User: What surface of bacterial dihydrofolate reductase does this 64-residue minibinder cover?

Target: MSELPSKPISLIVAMGTGRVIGNQGEIPWRLPADLAHFKKTTMGQPIVMGRKTWESIGRPLPGRRNIVLSRSEMSAEGVECFTSVDEVLESCSADEGEIFVIGGGEIYSLFLSLAQKVHLTEVEGDFQGDAFFPELPAGEWKEVSRVTRPADAKNPHICHFLLLERC

Starting binder: SDERALDKALLAYAYGNAEWYIEEVSKVKDMLSSDNIQFLIDHFEEVGADQEEIDFLKELLASR

Backbone model:
């Protein structure tokens, strides 16, 4: 029934030590460089998110198909809403571009077995957190690039921009 | 606060296009300090933001 997309499914995430991605519904850091990286990487491509991430953003991101996966049926102007991973995959079967899963932690976990790439920002630092990126299974992922950006006054944490590909 | 307005400007850039950016930042422009407007200009020039976004910020700074 459902078909896999013709292009890879990618996860995009910024995480701190211990795979922290959020605390009480907020990102624990302010990093303009990572925000620019997110925009550049996702613009023009479908983005897949959970209900909590959708509610945190509050409006559809322009220039991208906004897909919300939620166990409860929902609707909102400017987004496509589905209740299962299979429905999301079927909706993207004709897409030409890379599909980006942008969070949160439950949504990352649902798509991890299907993903071919992870666009990972490792943020150096200890952060309080209650939301986490799932552990990547050892031996299944290869780091294919790494760009390290030093900290400065407005980006106060060292960032490593990694691309991981499934082996 | 100035910090909150800076956060909103950064998120509007990350999430949107030039039209959305100008719309959202206009809502908080009076709370942005000149120092943070200059930071946004410098940052946007570094990352290659649309010229409309950069020009909007330059005009905003000049109006201070």
């Amino acid at each position: 029934m459902s078909e896999l997309p013709s292009k890879p499914i990618s996860l995009i995430v910024a995480m701190g030590t211990g795979r922290v991605i959020g605390n009480q519904g907020e990102i624990p850091w302010r990093l303009p460089a990572d925000l620019a990286h997110f925009k550049k990487t996702t613009m023009g491509q479908p983005i897949v998110m959970g209900r909590k991430t959708w509610e945190s953003i509050g409006r559809p991101l322009p220039g991208r198909r906004n897909i919300v996966l939620s166990r409860s049926e929902m609707s909102a102007e400017g987004v496509e809403c589905f209740t299962s991973v299979d429905e999301v995959l079927e909706s993207c079967s004709a897409d030409e571009g890379e599909i980006f899963v942008i969070g949160g932690g439950e949504i990352y976990s649902l798509f991890l077995s299907l993903a071919q790439k992870v666009h990972l920002t490792e943020v150096e630092g200890d952060f309080q957190g209650d939301a986490f990126f799932p552990e990547l299974p050892a031996g299944e992922w290869k780091e294919v690039s790494r760009v390290t950006r030093p900290a400065d006054a407005k980006n106060p944490h060292i960032c490593h921009f990694l691309l991981l590909e499934r082996c | 606060s100035d910090e909150r307005a800076l956060d909103k400007a950064l998120l509007a850039y990350a999430y949107g296009n030039a039209e959305w950016y100008i719309e959202e930042v206009s809502k908080v422009k009076d709370m942005l300090s000149s120092d943070n407007i200059q930071f946004l200009i410098d940052h946007f020039e570094e990352v290659g933001a649309d010229q409309e976004e950069i020009d909007f910020l330059k005009e905003l700074l000049a109006s201070r």

Advisor: It covers a hydrophobic patch formed by the target's Pro32, Leu35, Ala36, Phe38, Ile57, Leu61 and Pro62, bordered by positively charged Arg30, Lys39, Arg59, Arg64 and Lys154. All structures and binding effects here are computed from a model's assessment of the interface, not measured. Each round makes replacements in the parent, the best binder so far, and is compared with it.

User: What do Glu3Lys and Asn17Glu do?

Advisor: Predicted affinity is far lower. In the parent, Glu3 in helix 1 grazes target Arg30, and the loop residue Asn17 rests on target Pro62. Lysine might repel that arginine, but the variant cannot be placed reliably, so its contacts are unknown.

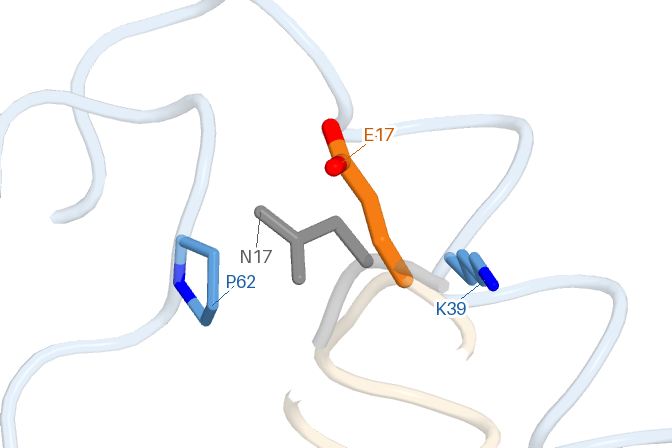
Asn17Glu is shown with the old side chain gray, the new one orange, and target Lys39 and Pro62 blue. Throughout, dashed lines are the polar contacts of just the one model drawn; only those that persist from model to model count as bonds in the text.

User: What about Leu11Val with Trp20Lys?

Advisor: That is a large predicted loss. Leu11 in helix 1 meets target Leu35, while Trp20 in helix 2 lies across target Arg59, Leu61 and Pro62. No dependable pose emerges afterward, plausibly because a broad ring gives way to a positive charge beside an arginine.

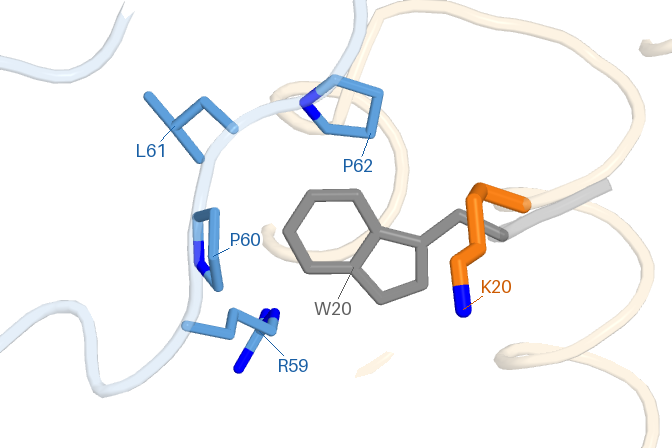
Trp20Lys is shown with target Arg59, Leu61 and Pro62.

User: And Leu11Arg with His43Phe?

Advisor: Predicted affinity is essentially unchanged, so the parent stays. Arg11 trades packing against target Leu35 for hydrogen bonds to target Ser56. In helix 3, Phe43 sits on target Pro32, as histidine does.

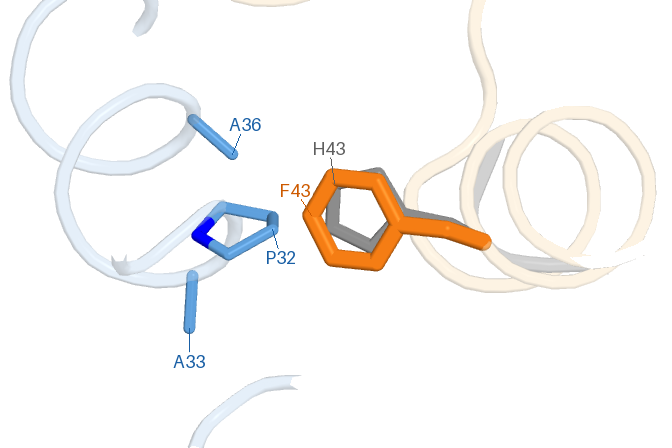
His43Phe appears beside target Pro32, Ala33 and Ala36.

User: How do Tyr15Trp and Trp20Asp fare?

Advisor: Predicted affinity decreases. Tyr15, at the end of helix 1, nestles among target Phe38, Ile57 and Leu61, and its backbone hydrogen-bonds to target Arg64. The variant's placement is uncertain, but tryptophan may fit that space poorly, and aspartate lacks Trp20's broad packing surface.

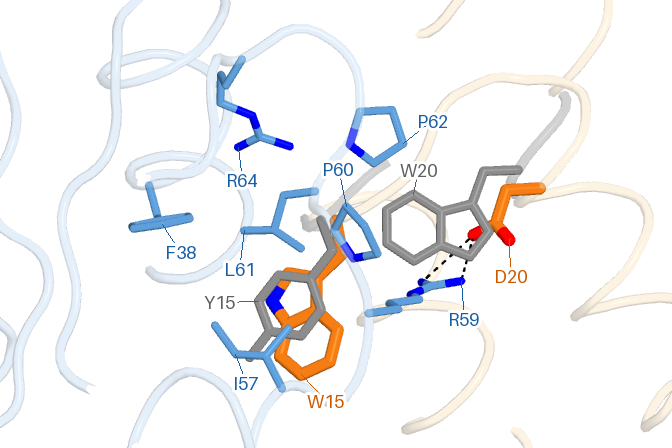
Tyr15Trp and Trp20Asp are shown with target Phe38, Ile57, Arg59 and Leu61.

User: What happens with Asn17Asp and His43Phe?

Advisor: They bring a predicted gain, and this design becomes the parent. Asp17 stays on target Pro62, while Phe43 covers target Ala36 as well as Pro32. Binder Leu6 picks up target Arg30, and binder Glu46 loses its salt bridge to target Arg149. Phenylalanine may suit the nonpolar patch and aspartate the positive surroundings, though neither is tested alone.

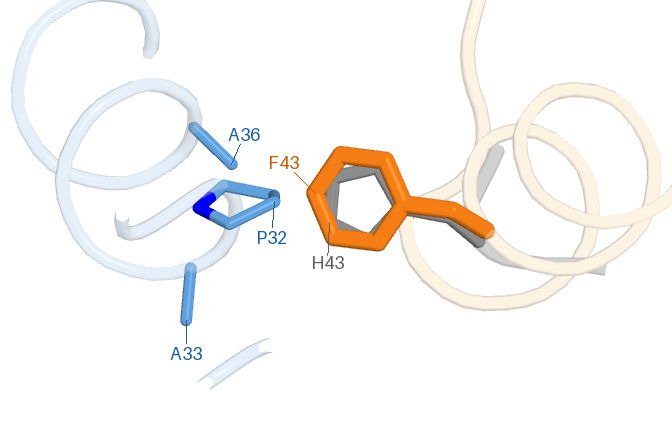
His43Phe is drawn with target Pro32, Ala33 and Ala36.

User: What about Leu10Trp and Asp17Trp?

Advisor: They are predicted to diminish binding. Leu10 in helix 1 lies against target Arg30 and Pro32, and Asp17 against target Pro62. The variant docks differently, with neither tryptophan in stable contact, suggesting that the original fit cannot accommodate the added bulk.

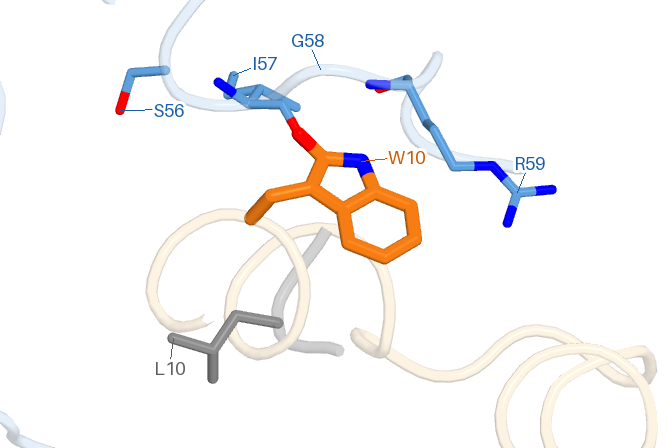
Leu10Trp is shown near target Ser56, Ile57 and Arg59, with the old binder laid onto the new pose.

User: And Ala14Phe with Asn36Leu?

Advisor: Predicted affinity decreases sharply. Ala14 in helix 1 tucks against target Leu35, and Asn36 in helix 3 hydrogen-bonds to target Lys154. A ring could crowd the first site, and leucine's side chain cannot make that bond, but there is no reliable pose to confirm either explanation.

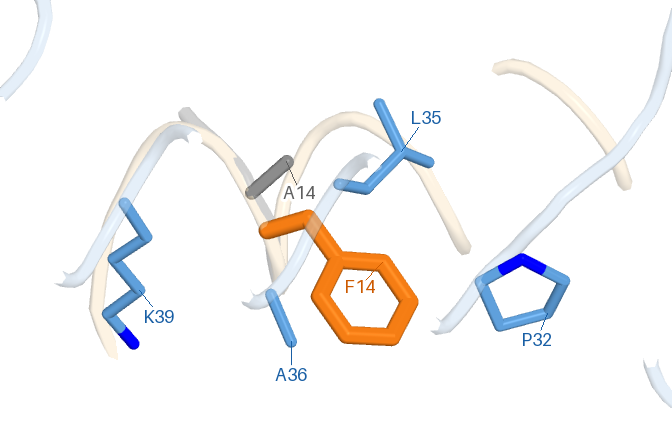
Ala14Phe appears with target Pro32, Leu35, Ala36 and Lys39.

User: What does a round with Leu11Tyr and Tyr13Leu give?

Advisor: A predicted loss. Tyr11 keeps target Leu35 and adds Arg30. Further along helix 1, Leu13 retains target Ala36 and the backbone hydrogen bond to target Lys39, but loses tyrosine's packing against that lysine. Binder Leu6 and Leu10 also leave target Arg30. The lost packing seems to outweigh salt bridges gained from binder Glu46 and Glu53 to target Arg149 and Lys39.

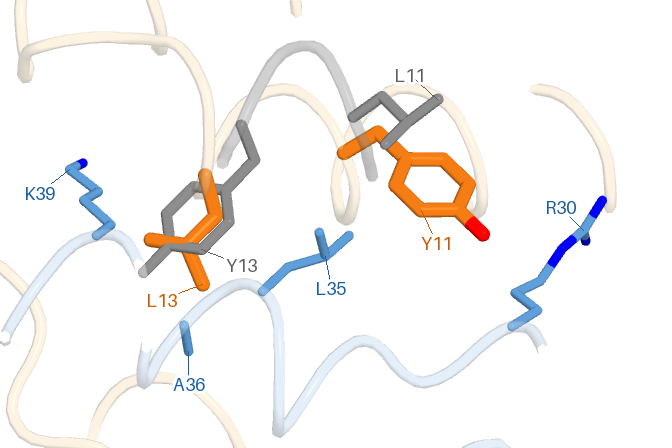
Tyr13Leu and Leu11Tyr are shown with target Arg30, Leu35, Ala36 and Lys39.

User: How about Lys8Ile and Glu24Asp?

Advisor: Predicted affinity is higher, and both carry forward into the new parent. Position 8 in helix 1 has no consistent target contact before or after. In helix 2, Asp24 keeps glutamate's salt bridge to target Arg59. A shorter acid may hold that bridge with less flexibility, but the contacts alone do not explain the gain.

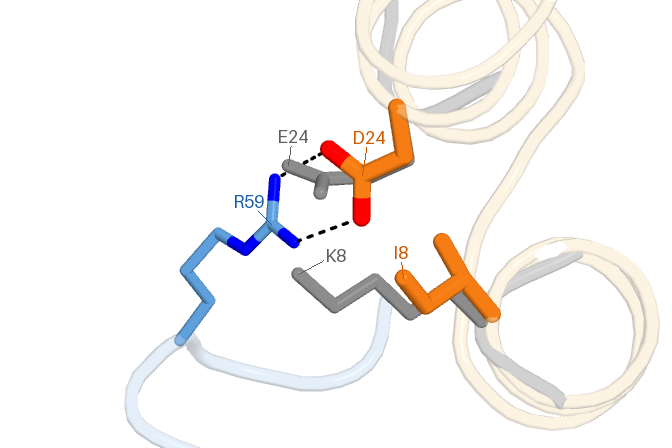
Glu24Asp and Lys8Ile are drawn with target Arg59.

User: What follows from Leu6Ile and Leu10His?

Advisor: Predicted affinity is much lower. Both parent leucines lean on target Arg30, with Leu10 also on target Pro32. The variant shifts: Ile6 meets target Ser56, while His10 contacts target Ile57 and Arg59 and hydrogen-bonds to their backbone. The leucines probably help seat helix 1.

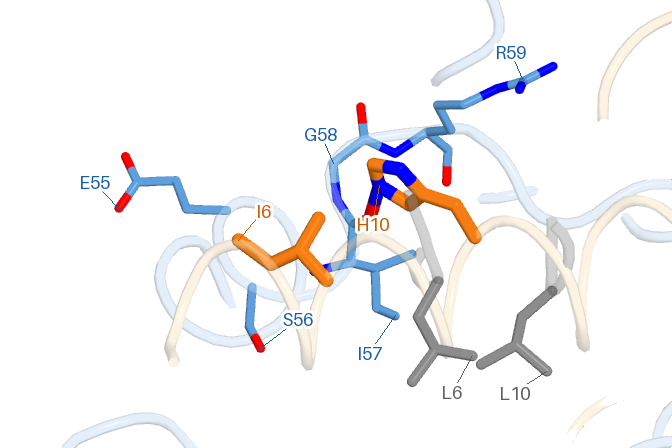
Leu10His and Leu6Ile appear near target Ser56, Ile57 and Arg59, with the old binder laid onto the new pose.

User: And Asp17Asn with Phe39Met?

Advisor: This pair gives a predicted loss. Asn17 still touches target Pro62 but carries no charge. In helix 3, Phe39 spans target Pro32 and Lys154, whereas methionine reaches only the lysine. Either change could be responsible, and the loss comes despite binder Glu46 regaining its bridge to target Arg149.

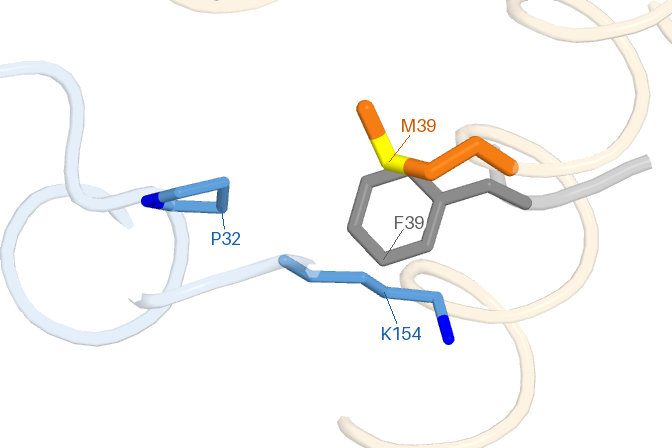
Phe39Met is shown with target Pro32 and Lys154.

User: What do Glu3Phe and Ala14Leu do?

Advisor: They are predicted to diminish binding greatly. In this parent, Glu3's backbone hydrogen-bonds to target Arg30, and Ala14 adjoins target Leu35. The variant has no trustworthy pose, though crowding at position 14 is again plausible.

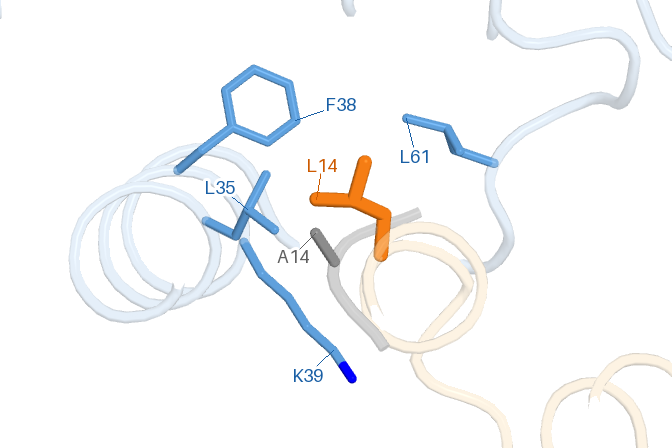
Ala14Leu appears among target Leu35, Phe38, Lys39 and Leu61.

User: What about Tyr13Phe with Ala14Phe?

Advisor: The predicted loss is large. Phe13 keeps both interactions with target Lys39 but leaves target Ala36. Phe14 reaches target Phe38 as well as Leu35, while binder Tyr15 loses that same phenylalanine, and binder Glu3 and Leu6 lose target Arg30. The new ring at 14 appears to gain contact at its neighbors' expense.

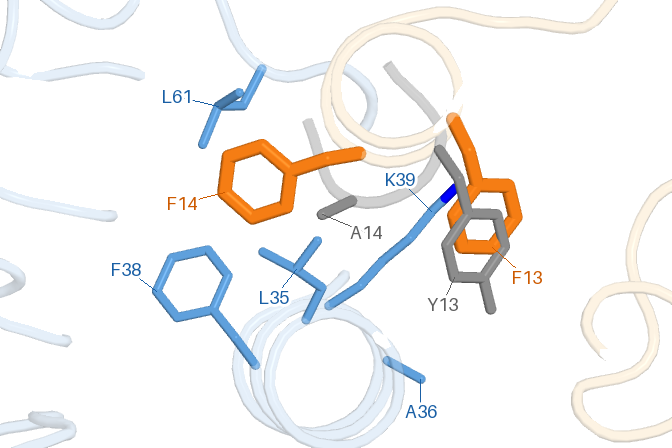
Ala14Phe and Tyr13Phe are shown with target Leu35, Ala36, Phe38 and Lys39.

User: How do Asp24Ser and Leu60Val fare?

Advisor: Predicted affinity is lower. Ser24 gives up the salt bridge to target Arg59, the likelier cause, since position 60 in helix 4 has no lasting target contact either way. Among other shifts, binder Tyr15 loses its bond to target Arg64, while binder Glu3 and Glu46 gain bridges to target Arg30 and Arg149.

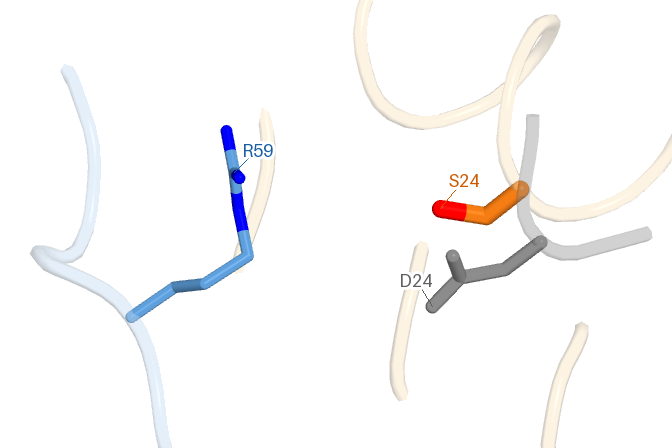
Asp24Ser is drawn with target Arg59.

User: And Asp24Glu with Asp50Glu?

Advisor: Predicted affinity decreases. Glu24 still pairs with target Arg59, and neither acid at loop position 50 steadily engages the target, but binder Phe43 slips off target Ala36. This fits a preference for the shorter acid at 24 without isolating it.

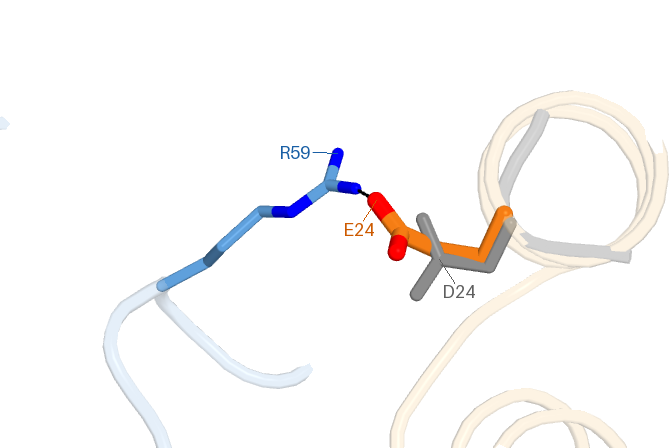
Asp24Glu appears beside target Arg59.

User: What happens with Tyr15Phe and Gly16Ile?

Advisor: There is a large predicted loss, and the binder sits differently. Phe15 only brushes target Arg59, leaving tyrosine's hydrophobic site and backbone bond to target Arg64. In the loop, Ile16 presses against target Lys39, to which glycine makes a backbone hydrogen bond. A branched side chain may distort this turn, though the missing hydroxyl could also matter.

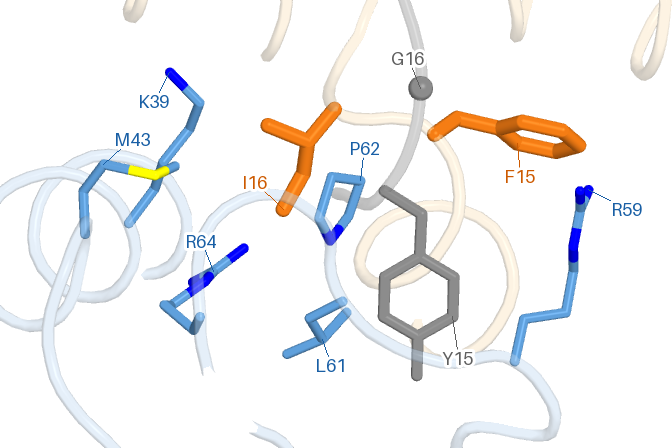
Tyr15Phe and Gly16Ile are shown with target Lys39, Arg59 and Arg64, with the old binder laid onto the new pose.

User: What about Ala14Gly and Tyr15His?

Advisor: They are predicted to diminish binding. Gly14 only skims target Leu35 and nearby residues. His15 keeps target Leu61 and the backbone bond to target Arg64, but loses target Phe38 and Ile57. Binder Phe43 also leaves target Ala36. Salt bridges gained by binder Glu3 and Glu46 apparently cannot make up for the thinner hydrophobic packing.

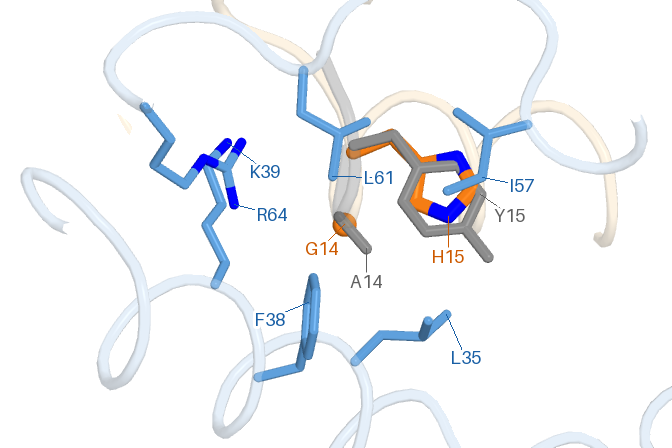
Tyr15His and Ala14Gly appear with target Leu35, Phe38, Ile57 and Leu61.

User: And Leu11Lys with Phe44Leu?

Advisor: Predicted affinity increases, making this the parent. Lys11 has only glancing contact with target Leu35, against which leucine packs, and position 44 in helix 3 makes no stable target contact in either form. These contacts leave the gain unexplained.

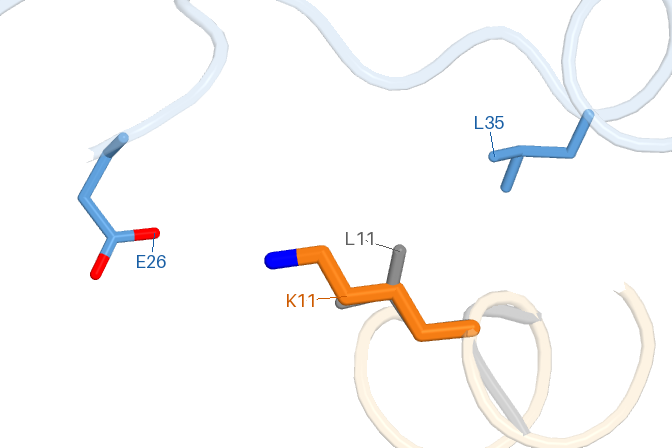
Leu11Lys is shown with target Glu26 and Leu35.

User: Which design is best overall?

Advisor: The one carrying Lys8Ile, Leu11Lys, Asn17Asp, Glu24Asp, His43Phe and Phe44Leu. Its predicted affinity is far higher than the starting binder's, and its interface is modelled with confidence.

Final binder: SDERALDIALKAYAYGDAEWYIEDVSKVKDMLSSDNIQFLIDFLEEVGADQEEIDFLKELLASR

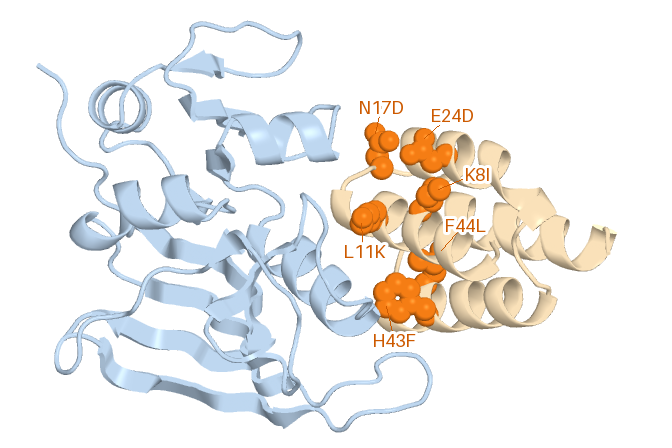
The whole complex shows the target in pale blue and the binder in pale orange, with side chains that differ from the start as orange spheres.

User: So what does this target want from a binder?

Advisor: The predictions favor a close-fitting hydrophobic center edged with acids, though paired replacements make each position's role an inference. On the binder, Leu6 and Leu10 cover target Arg30, and aromatic rings supply much of the remaining packing: Tyr13 on target Ala36 and Lys39, Tyr15 on target Phe38, Ile57 and Leu61, Trp20 on target Arg59 and Pro62, and Phe39 and Phe43 on target Pro32. Small residues are favored at binder Ala14 and Gly16, in a stretch whose backbone bonds to target Lys39 and Arg64.

At the edge, the favored binder pairs Asp7 with target Arg30, Glu23 and Asp24 with target Arg59, and Asn36 with target Lys154, and has aspartate at 17. Binder position 11 need not be hydrophobic. The predictions argue against bulk at 14 or 16, rings at 10, charge in place of Trp20, removing the acid at 24, and trading central packing for peripheral salt bridges.